# Mutating an antibody Fv against a DUF6922 protein

The target is a DUF6922 domain-containing protein from Bacillota: MKKTIPERFKIYFWDVNIDEIDLEKHKRFVIERILNYGDHQALFWLKENYDETMIKEAVKKSRNLTRKTARFWQAYFNLSEEEMRCFTKF

The starting Fv, numbered sequentially along each chain: VH: EVQLVESGGGLVQPGGSLRLSCAASEIIHNNPNSRWVRQAPGKGLEWVSDINIDGEINYADSVKGRFSISRDNSKNTMYLQMSDLRAEDTAVYYCARRRSVLDSEEFVWGQGTTVTVSS VL: DIQMTQSPASLSASVGDRVTISCQASQDINDDLNWYQHKPGRAPKLLIFDADDLATGVPSRFSGSGSGTHFTLTISSLQPEDIATYYCLQDHIPPFTFGGGTKVEIK

Folding the sequences together gives this model.
Amino acid sequence: MKKTIPERFKIYFWDVNIDEIDLEKHKRFVIERILNYGDHQALFWLKENYDETMIKEAVKKSRNLTRKTARFWQAYFNLSEEEMRCFTKF
Amino acid sequence: EVQLVESGGGLVQPGGSLRLSCAASEIIHNNPNSRWVRQAPGKGLEWVSDINIDGEINYADSVKGRFSISRDNSKNTMYLQMSDLRAEDTAVYYCARRRSVLDSEEFVWGQGTTVTVSS
Amino acid sequence: DIQMTQSPASLSASVGDRVTISCQASQDINDDLNWYQHKPGRAPKLLIFDADDLATGVPSRFSGSGSGTHFTLTISSLQPEDIATYYCLQDHIPPFTFGGGTKVEIK
Repeated sequence: MKKTIPERFKIYFWDVNIDEIDLEKHKRFVIERILNYGDHQALFWLKENYDETMIKEAVKKSRNLTRKTARFWQAYFNLSEEEMRCFTKF
Repeated sequence: EVQLVESGGGLVQPGGSLRLSCAASEIIHNNPNSRWVRQAPGKGLEWVSDINIDGEINYADSVKGRFSISRDNSKNTMYLQMSDLRAEDTAVYYCARRRSVLDSEEFVWGQGTTVTVSS
Repeated sequence: DIQMTQSPASLSASVGDRVTISCQASQDINDDLNWYQHKPGRAPKLLIFDADDLATGVPSRFSGSGSGTHFTLTISSLQPEDIATYYCLQDHIPPFTFGGGTKVEIK
């Protein structure tokens, strides 16, 4: 089974060889990148490929969300700062 | 596979300064998470400093105010500027940085450079 | 600051033995615990991140477990190349801190 990033979204993955991305192995990286930089269509695609539990785990455990992205998804998932690595790692 | 090489260690007198460099073999992406860790003779590992992707910096209390971490992404190099050096700063200094954007939870490490602070 | 207490400080075991090293945090660090292997004159090597995730290229005989304040590193069948000092590292809240280390030797 071969799942790949749609070509129209490869602009969000400018610093890697997109053929090296494995959607299962690298799910946190894919989620982080789309949450940080993706448009509405990219977010829709993300939700088709990862359930809300996986996205929430990525929000909690990521060290790489921008402040804006972290605050938005903190509110969306009703998370405390202490539950999110982006806020506890300073 | 990225490889890291530290340099700039040496013998220095108390109160002196040194600048350590950590050069990476690959230009991977802007602002990779990077850190310094040291080991004094006969002691365990001690975290010294981190700089993250957003440029936020943290220091161990033992070096705060005396050490300054920085990076130059155009040269793929990280630095540790050490000032007001003391005997207890004698150690092997290791640099580490993110393995890759894809394996961002993993760090790779250099072989270390030795700093000796002695009269 | 979060203190990390490792035990034992040293151990000797035979090739093929199961080895367990423990690390205790002075406060809850969730699963923000890493295990490192360090041999003199060599770079430290990451074995386990996030308490139980095996790092790339690390043999499956290494495993980690725990959460909160108590964590373990297990080597299921000790090999001669596993002679090293092992360190836990918390990266929950700066300043990040290592445990005191566990020196592993072969009998």

Every structure and binding outcome here is a computed prediction, with no experimental measurement behind it.

## Mutant 1

Problem: Is VH L102Q + VL H92E + VL I93A predicted to impair binding?

Solution: Yes, so the parent sequence stays. In the parent, VH Leu102 of CDR-H3 rests against the target's Val16, Glu20, His26 and Phe29, while both CDR-L3 residues graze target Thr88. The mutant cannot be placed reliably; polar glutamine may suit that partly hydrophobic patch poorly.

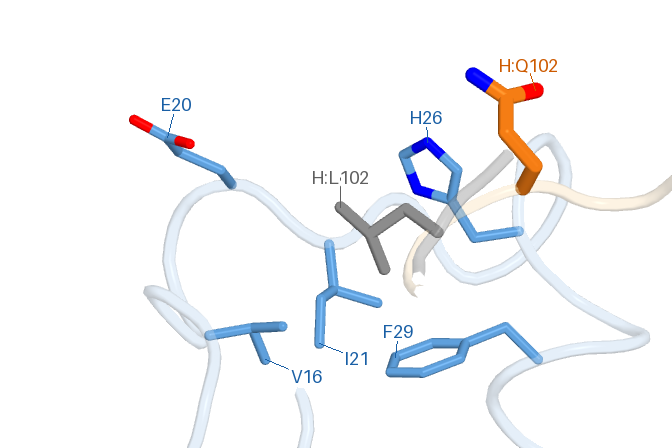
VH L102Q near target Val16, His26 and Phe29, with the old side chain gray, the new one orange and target residues blue. Each close-up shows one of several predicted models, with close polar atoms joined by dashes; the discussion ignores those that don't recur across predictions.

## Mutant 2

Problem: Is the target predicted to be bound less tightly after VH L102N + VL D31Y + VL F96Y?

Solution: Yes, less tightly, and again the pose is uncertain. Besides making VH 102 polar, the mutant removes the charge that pairs VL Asp31 (CDR-L1) with target Lys61 and Arg85, and alters the ring resting on target Lys89. Any of these could contribute.

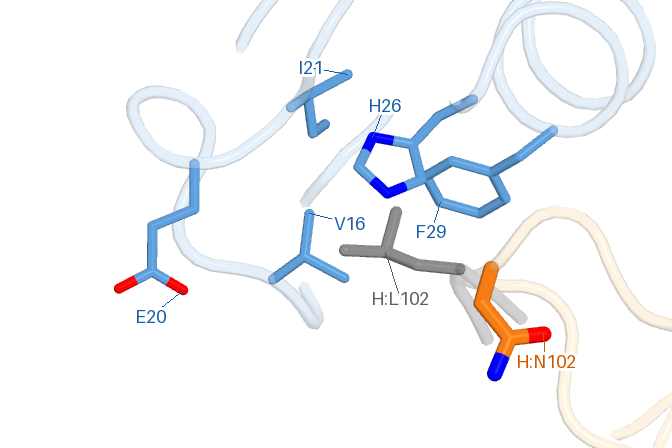
VH L102N beside target Val16, His26 and Phe29.

## Mutant 3

Problem: What is the predicted net effect of VH L102N + VH S104N + VL D50S?

Solution: A net loss, with no dependable pose. VH Ser104 only brushes target Asn64, but VL Asp50 (CDR-L2) forms salt bridges with target Arg28 and Arg85 that serine cannot reproduce. The polar VH 102 may also matter.

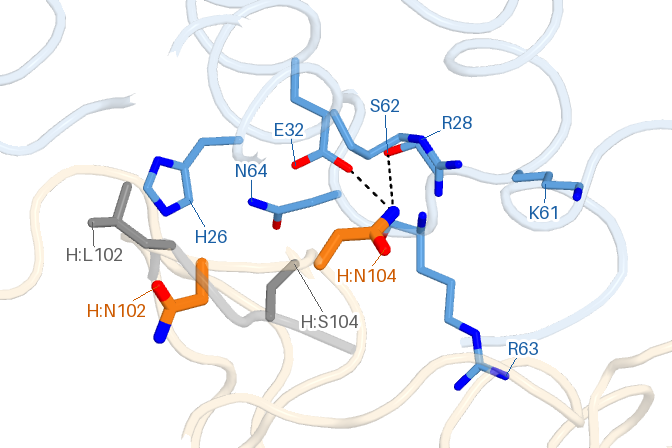
VH L102N + S104N with target His26, Arg28 and Asn64.

## Mutant 4

Problem: Does VH R98E + VL H92Y + VL I93K make this a better binder in the model?

Solution: Yes, a far better one, and it becomes the parent sequence. Where VL His92 scarcely reaches the target, tyrosine packs against Thr88, hydrogen-bonds to it through its own backbone, and bonds to the backbone of Glu82. VL Lys93 and VH Glu98 make only glancing contact, though replacing arginine with an acid plausibly suits nearby target Arg63. No mutation can be credited alone.

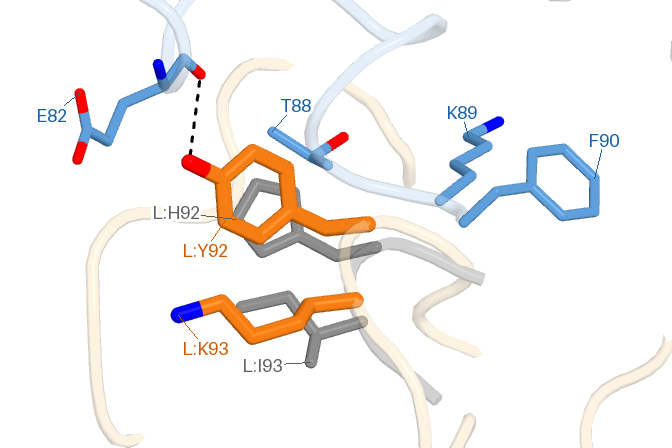
VL H92Y + I93K beside target Glu82, Thr88 and Lys89.

## Mutant 5

Problem: Is VH N52R + VH E105R + VL Y92R expected to impair binding?

Solution: Yes, severely. VH Glu105 pairs with target Arg63, Arg85 and Lys89; arginine there instead faces like charges, a likely source of repulsion. VH 52 (CDR-H2) leaves target Phe90, VL 92 loses its hydrogen bond to target Thr88, and the pose moves.

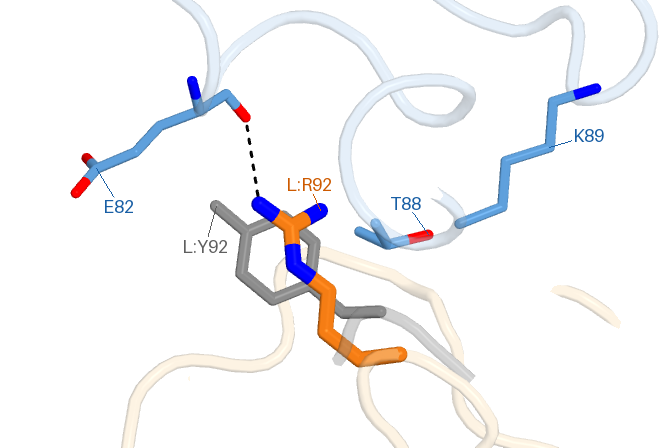
VL Y92R near target Glu82, Thr88 and Lys89.

## Mutant 6

Problem: Will the modelled target be bound less tightly after VH E105G + VL D91E + VL P94G?

Solution: Yes, less tightly. VH Gly105 gives up the glutamate's salt bridges. VL Glu91 still pairs with target Arg63 and Lys89 but loses its backbone hydrogen bond to Lys89, and VL Gly94 lacks proline's packing on that lysine. The glycines may also loosen both loops.

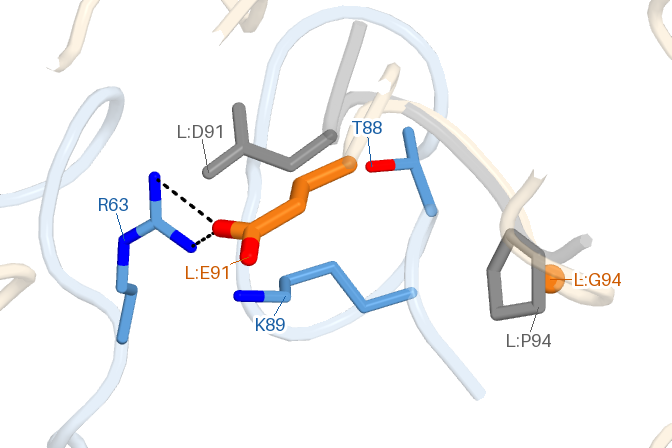
VL D91E + P94G with target Arg63, Thr88 and Lys89.

## Mutant 7

Problem: What net effect is computed for VH N58D + VH L102I + VH S104G?

Solution: A large net loss. VH 58 loses its hydrogen bond to the backbone of target Lys89, while VH 104 remains peripheral. VH Ile102 holds none of leucine's contacts with target Val16, His26 and Phe29, suggesting that shape matters as well as hydrophobicity.

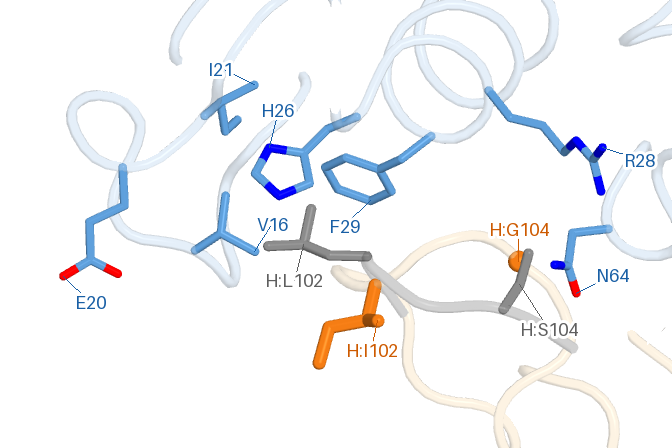
VH L102I + S104G with target Val16, His26, Arg28 and Phe29.

## Mutant 8

Problem: Does VH N52D + VH S104G + VL Y92H give a better predicted binder?

Solution: No, a much worse one. VH 52 still lies against target Phe90, and VH 104 loses only a faint contact. VL His92 keeps target Thr88 but misses Glu82, and neighbouring VL Asp91 releases target Lys89. A weakened CDR-L3 is a plausible cause.

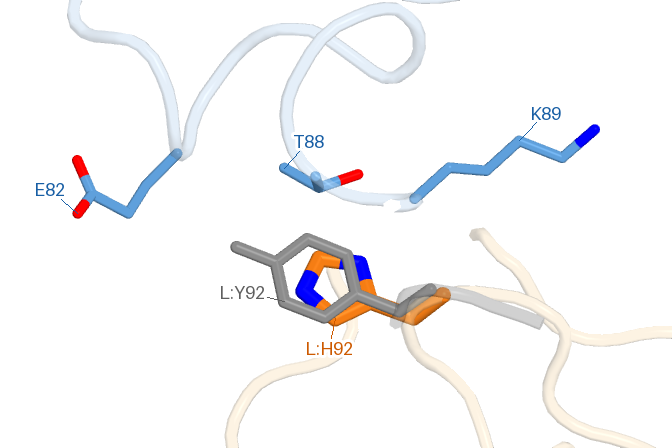
VL Y92H beside target Glu82, Thr88 and Lys89.

## Mutant 9

Problem: Does VH E56M + VL D50W + VL D91L impair predicted binding?

Solution: Yes, greatly. VH Met56 adds packing on target Arg67, but VL Trp50 merely lies against target Arg28 and Arg85, and VL Leu91 forfeits the salt bridges to target Arg63 and Lys89. Hydrophobic bulk seems a poor substitute for charge pairing here.

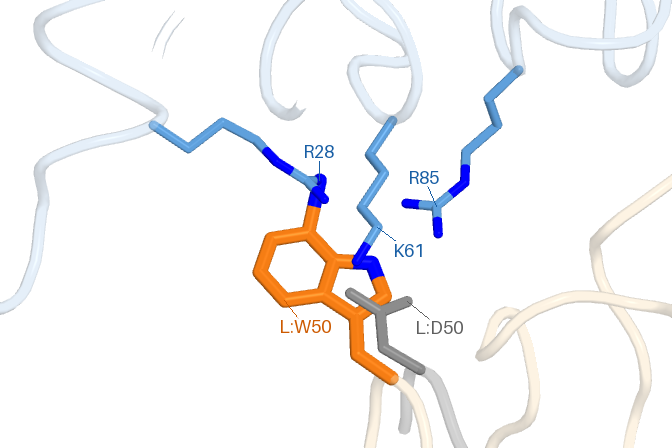
VL D50W with target Arg28, Lys61 and Arg85.

## Mutant 10

Problem: Should we expect the target to be bound less tightly after VH N30G + VH L102P + VL N30D?

Solution: Yes, much less tightly. VH Gly30 (CDR-H1) abandons asparagine's packing and hydrogen bond with target Asp15. VH Pro102 keeps target His26 and Phe29 but not Val16. VL 30 trades a hydrogen bond to target Glu82 for a salt bridge to Lys61, apparently too little compensation.

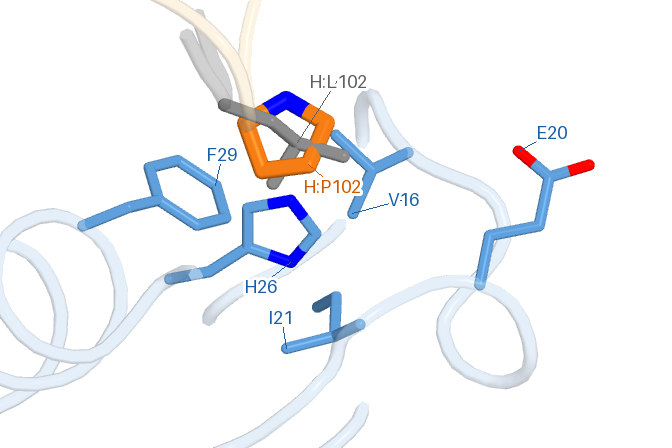
VH L102P near target Val16, His26 and Phe29.

## Mutant 11

Problem: What is the predicted net effect of VH V101T + VL Y92F + VL K93R?

Solution: A heavy net loss. VH 101 stays against target Phe29, and VL Arg93 gains a salt bridge to target Glu82. VL Phe92, however, loses tyrosine's hydrogen bonds and firm packing, hinting that the hydroxyl helps seat the ring.

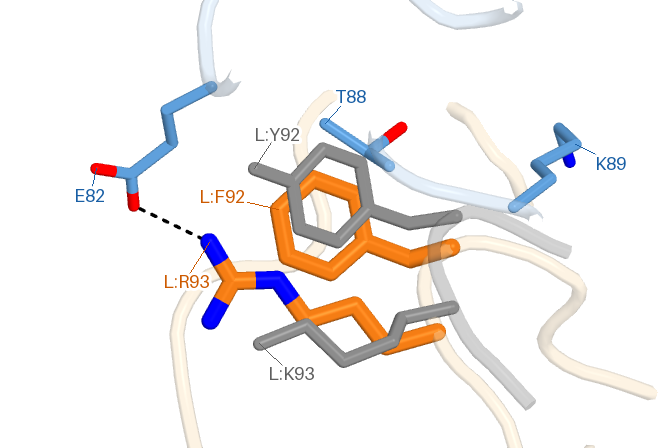
VL Y92F + K93R beside target Glu82, Thr88 and Lys89.

## Mutant 12

Problem: Is VH V101I + VH L102R + VL D32E predicted to make a better binder?

Solution: No, a far worse one. VH 101 retains target Phe29, VH Arg102 loses target Val16, and VL Glu32 adds a salt bridge to target Lys89 while keeping Arg85. These modest changes do not explain so large a drop.

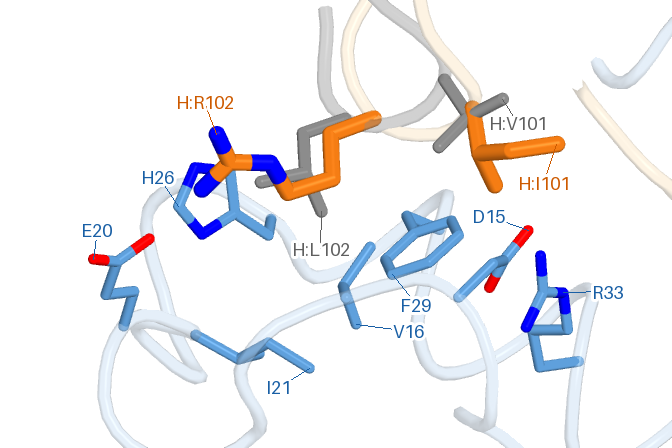
VH V101I + L102R with target Val16, His26, Phe29 and Arg33.

## Mutant 13

Problem: Does VH V101E + VH L102E + VL P94Y impair binding in the model?

Solution: Yes, badly. Both glutamates give up packing on target Phe29, and the Fv repositions. VH Glu101 bonds through its backbone to target His26, and VL Tyr94 engages target Thr88 and Lys89, but acids probably fit the hydrophobic patch poorly.

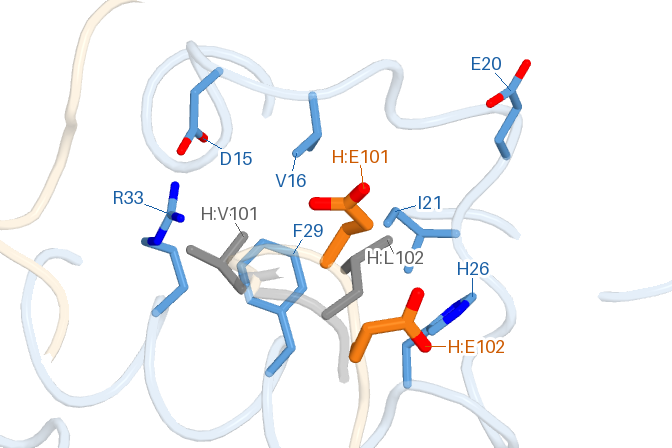
VH V101E + L102E near target Val16, His26 and Phe29.

## Mutant 14

Problem: Is the target predicted to be bound less tightly after VH N30D + VL D32N + VL D50N?

Solution: Yes, far less tightly. VH 30 exchanges a hydrogen bond with target Asp15 for a like-charge encounter. The VL asparagines only hydrogen-bond to target Arg85, where the aspartates form salt bridges. Since the shapes hardly change, charge is the likely explanation.

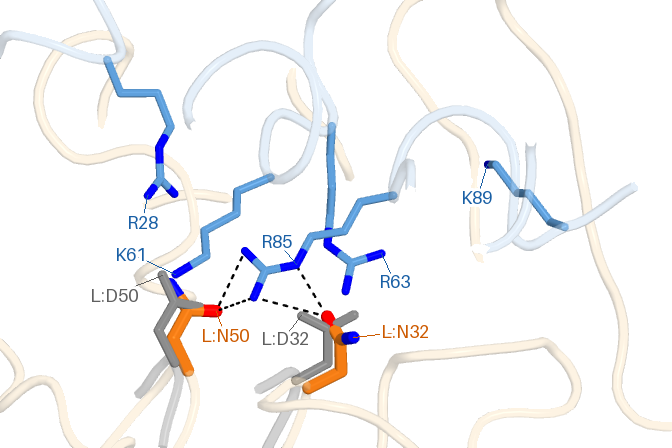
VL D32N + D50N with target Arg28, Arg85 and Lys89.

## Mutant 15

Problem: What net effect is expected from VH N52Q + VL Y92S + VL F96A?

Solution: A large net loss. VH Gln52 slackens on target Phe90, which VL Ala96 now meets in an altered pose. VL Ser92 loses tyrosine's hold on target Glu82 and Thr88, perhaps because it is too short.

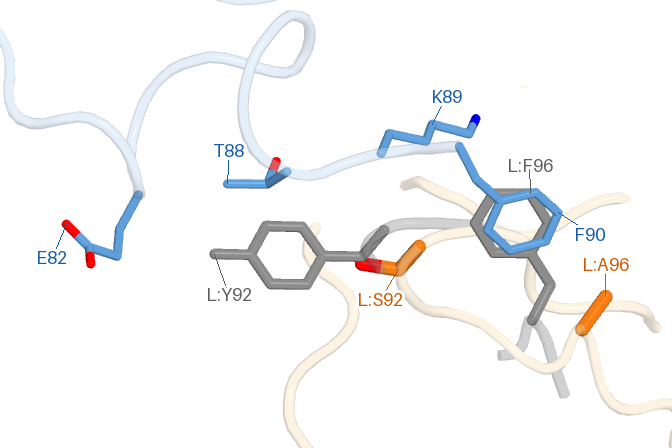
VL Y92S + F96A with target Glu82, Thr88, Lys89 and Phe90.

## Mutant 16

Problem: Does VH N52D + VH V101T + VH L102P give a better predicted binder?

Solution: Yes, it does, and it becomes the parent sequence. VH Asp52 leaves target Phe90 for a salt bridge with Arg67. VH Thr101 swaps packing on target Phe29 for a backbone hydrogen bond to Arg28, while VH Pro102 covers target Val16, His26 and Phe29 as leucine does. VH Ile53 and Asp54 also settle against target Thr66.

Each mutation appears earlier in a much poorer mutant (8, 10 and 11), so the accompanying changes evidently matter.

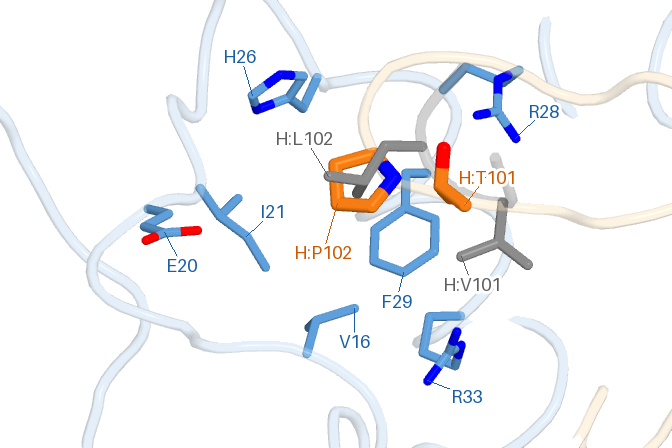
VH V101T + L102P with target Val16, His26, Arg28 and Phe29.

## Mutant 17

Problem: Is VH N30G + VH I53L + VL N30D predicted to impair binding?

Solution: Yes, binding is impaired. VH Leu53 keeps target Thr66 and adds Asn64, but VH Gly30 loses the packing on target Trp14, possibly the greater cost. VL 30 gives up a faint touch on target Glu82.

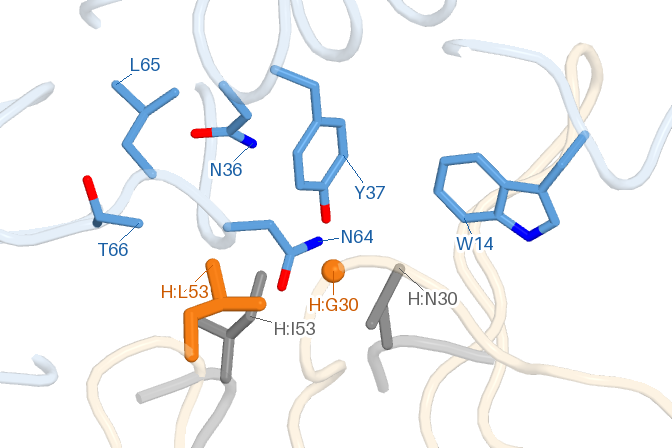
VH N30G + I53L near target Trp14, Asn64 and Thr66.

## Mutant 18

Problem: Will the modelled target be bound less tightly after VH D54Y + VH E105W + VL K93N?

Solution: Yes, much less tightly. The aromatic rings pack widely, but VH 54 and VH 52 lose their salt bridges to target Arg67, and VH 105 loses its bridge to target Arg28. VL 93 drops only a marginal contact. Again, bulk seems unable to replace charge.

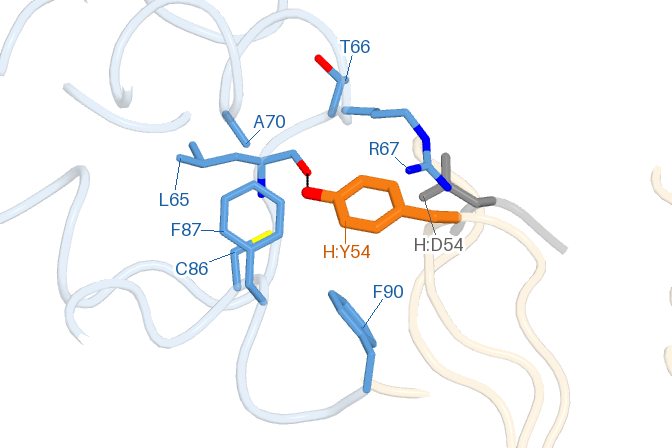
VH D54Y near target Thr66, Arg67, Cys86 and Phe87, with the old binder overlaid on the new pose.

## What this target wants

The best design is mutant 16, which carries VH N52D + R98E + V101T + L102P and VL H92Y + I93K. It is predicted to bind far better than the start, with moderate confidence in its interface.

Its sequence: VH: EVQLVESGGGLVQPGGSLRLSCAASEIIHNNPNSRWVRQAPGKGLEWVSDIDIDGEINYADSVKGRFSISRDNSKNTMYLQMSDLRAEDTAVYYCARERSTPDSEEFVWGQGTTVTVSS VL: DIQMTQSPASLSASVGDRVTISCQASQDINDDLNWYQHKPGRAPKLLIFDADDLATGVPSRFSGSGSGTHFTLTISSLQPEDIATYYCLQDYKPPFTFGGGTKVEIK

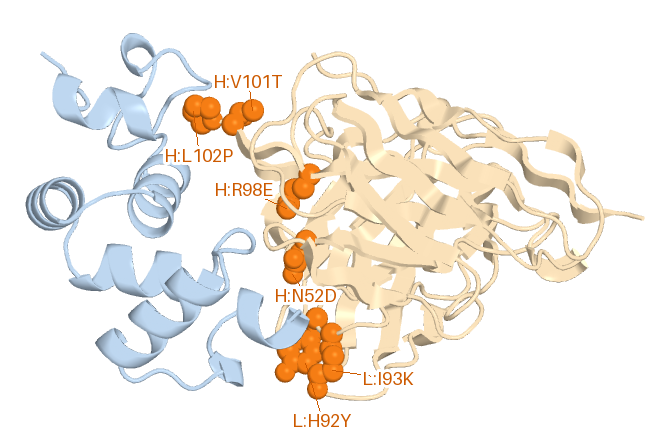
The final complex, with the target pale blue, the binder pale orange and side chains that differ from the start as orange spheres.

Above all, the predictions favor acids facing the target's basic residues. VL Asp31, Asp32 and Asp50 surround target Arg85, and VL Asp32 and Asp91 hold target Lys89. VH Asp52 and Asp54 pair with target Arg67, VH Glu98 and VL Asp50 with Arg63, VH Asp103 with Lys25, and VH Glu105 with Arg28.

They also favor a few fitted, uncharged side chains: proline or leucine at VH 102 against target Val16, His26 and Phe29, tyrosine at VL 92 against target Thr88, proline at VL 94 against target Lys89, and asparagine at VH 30 beside target Trp14.

They disfavor neutralizing or reversing the acids, trading them for hydrophobic bulk, putting polar or charged residues at VH 102, and replacing VL Tyr92. Because every mutant combines several mutations, these preferences are inferences from the overall pattern.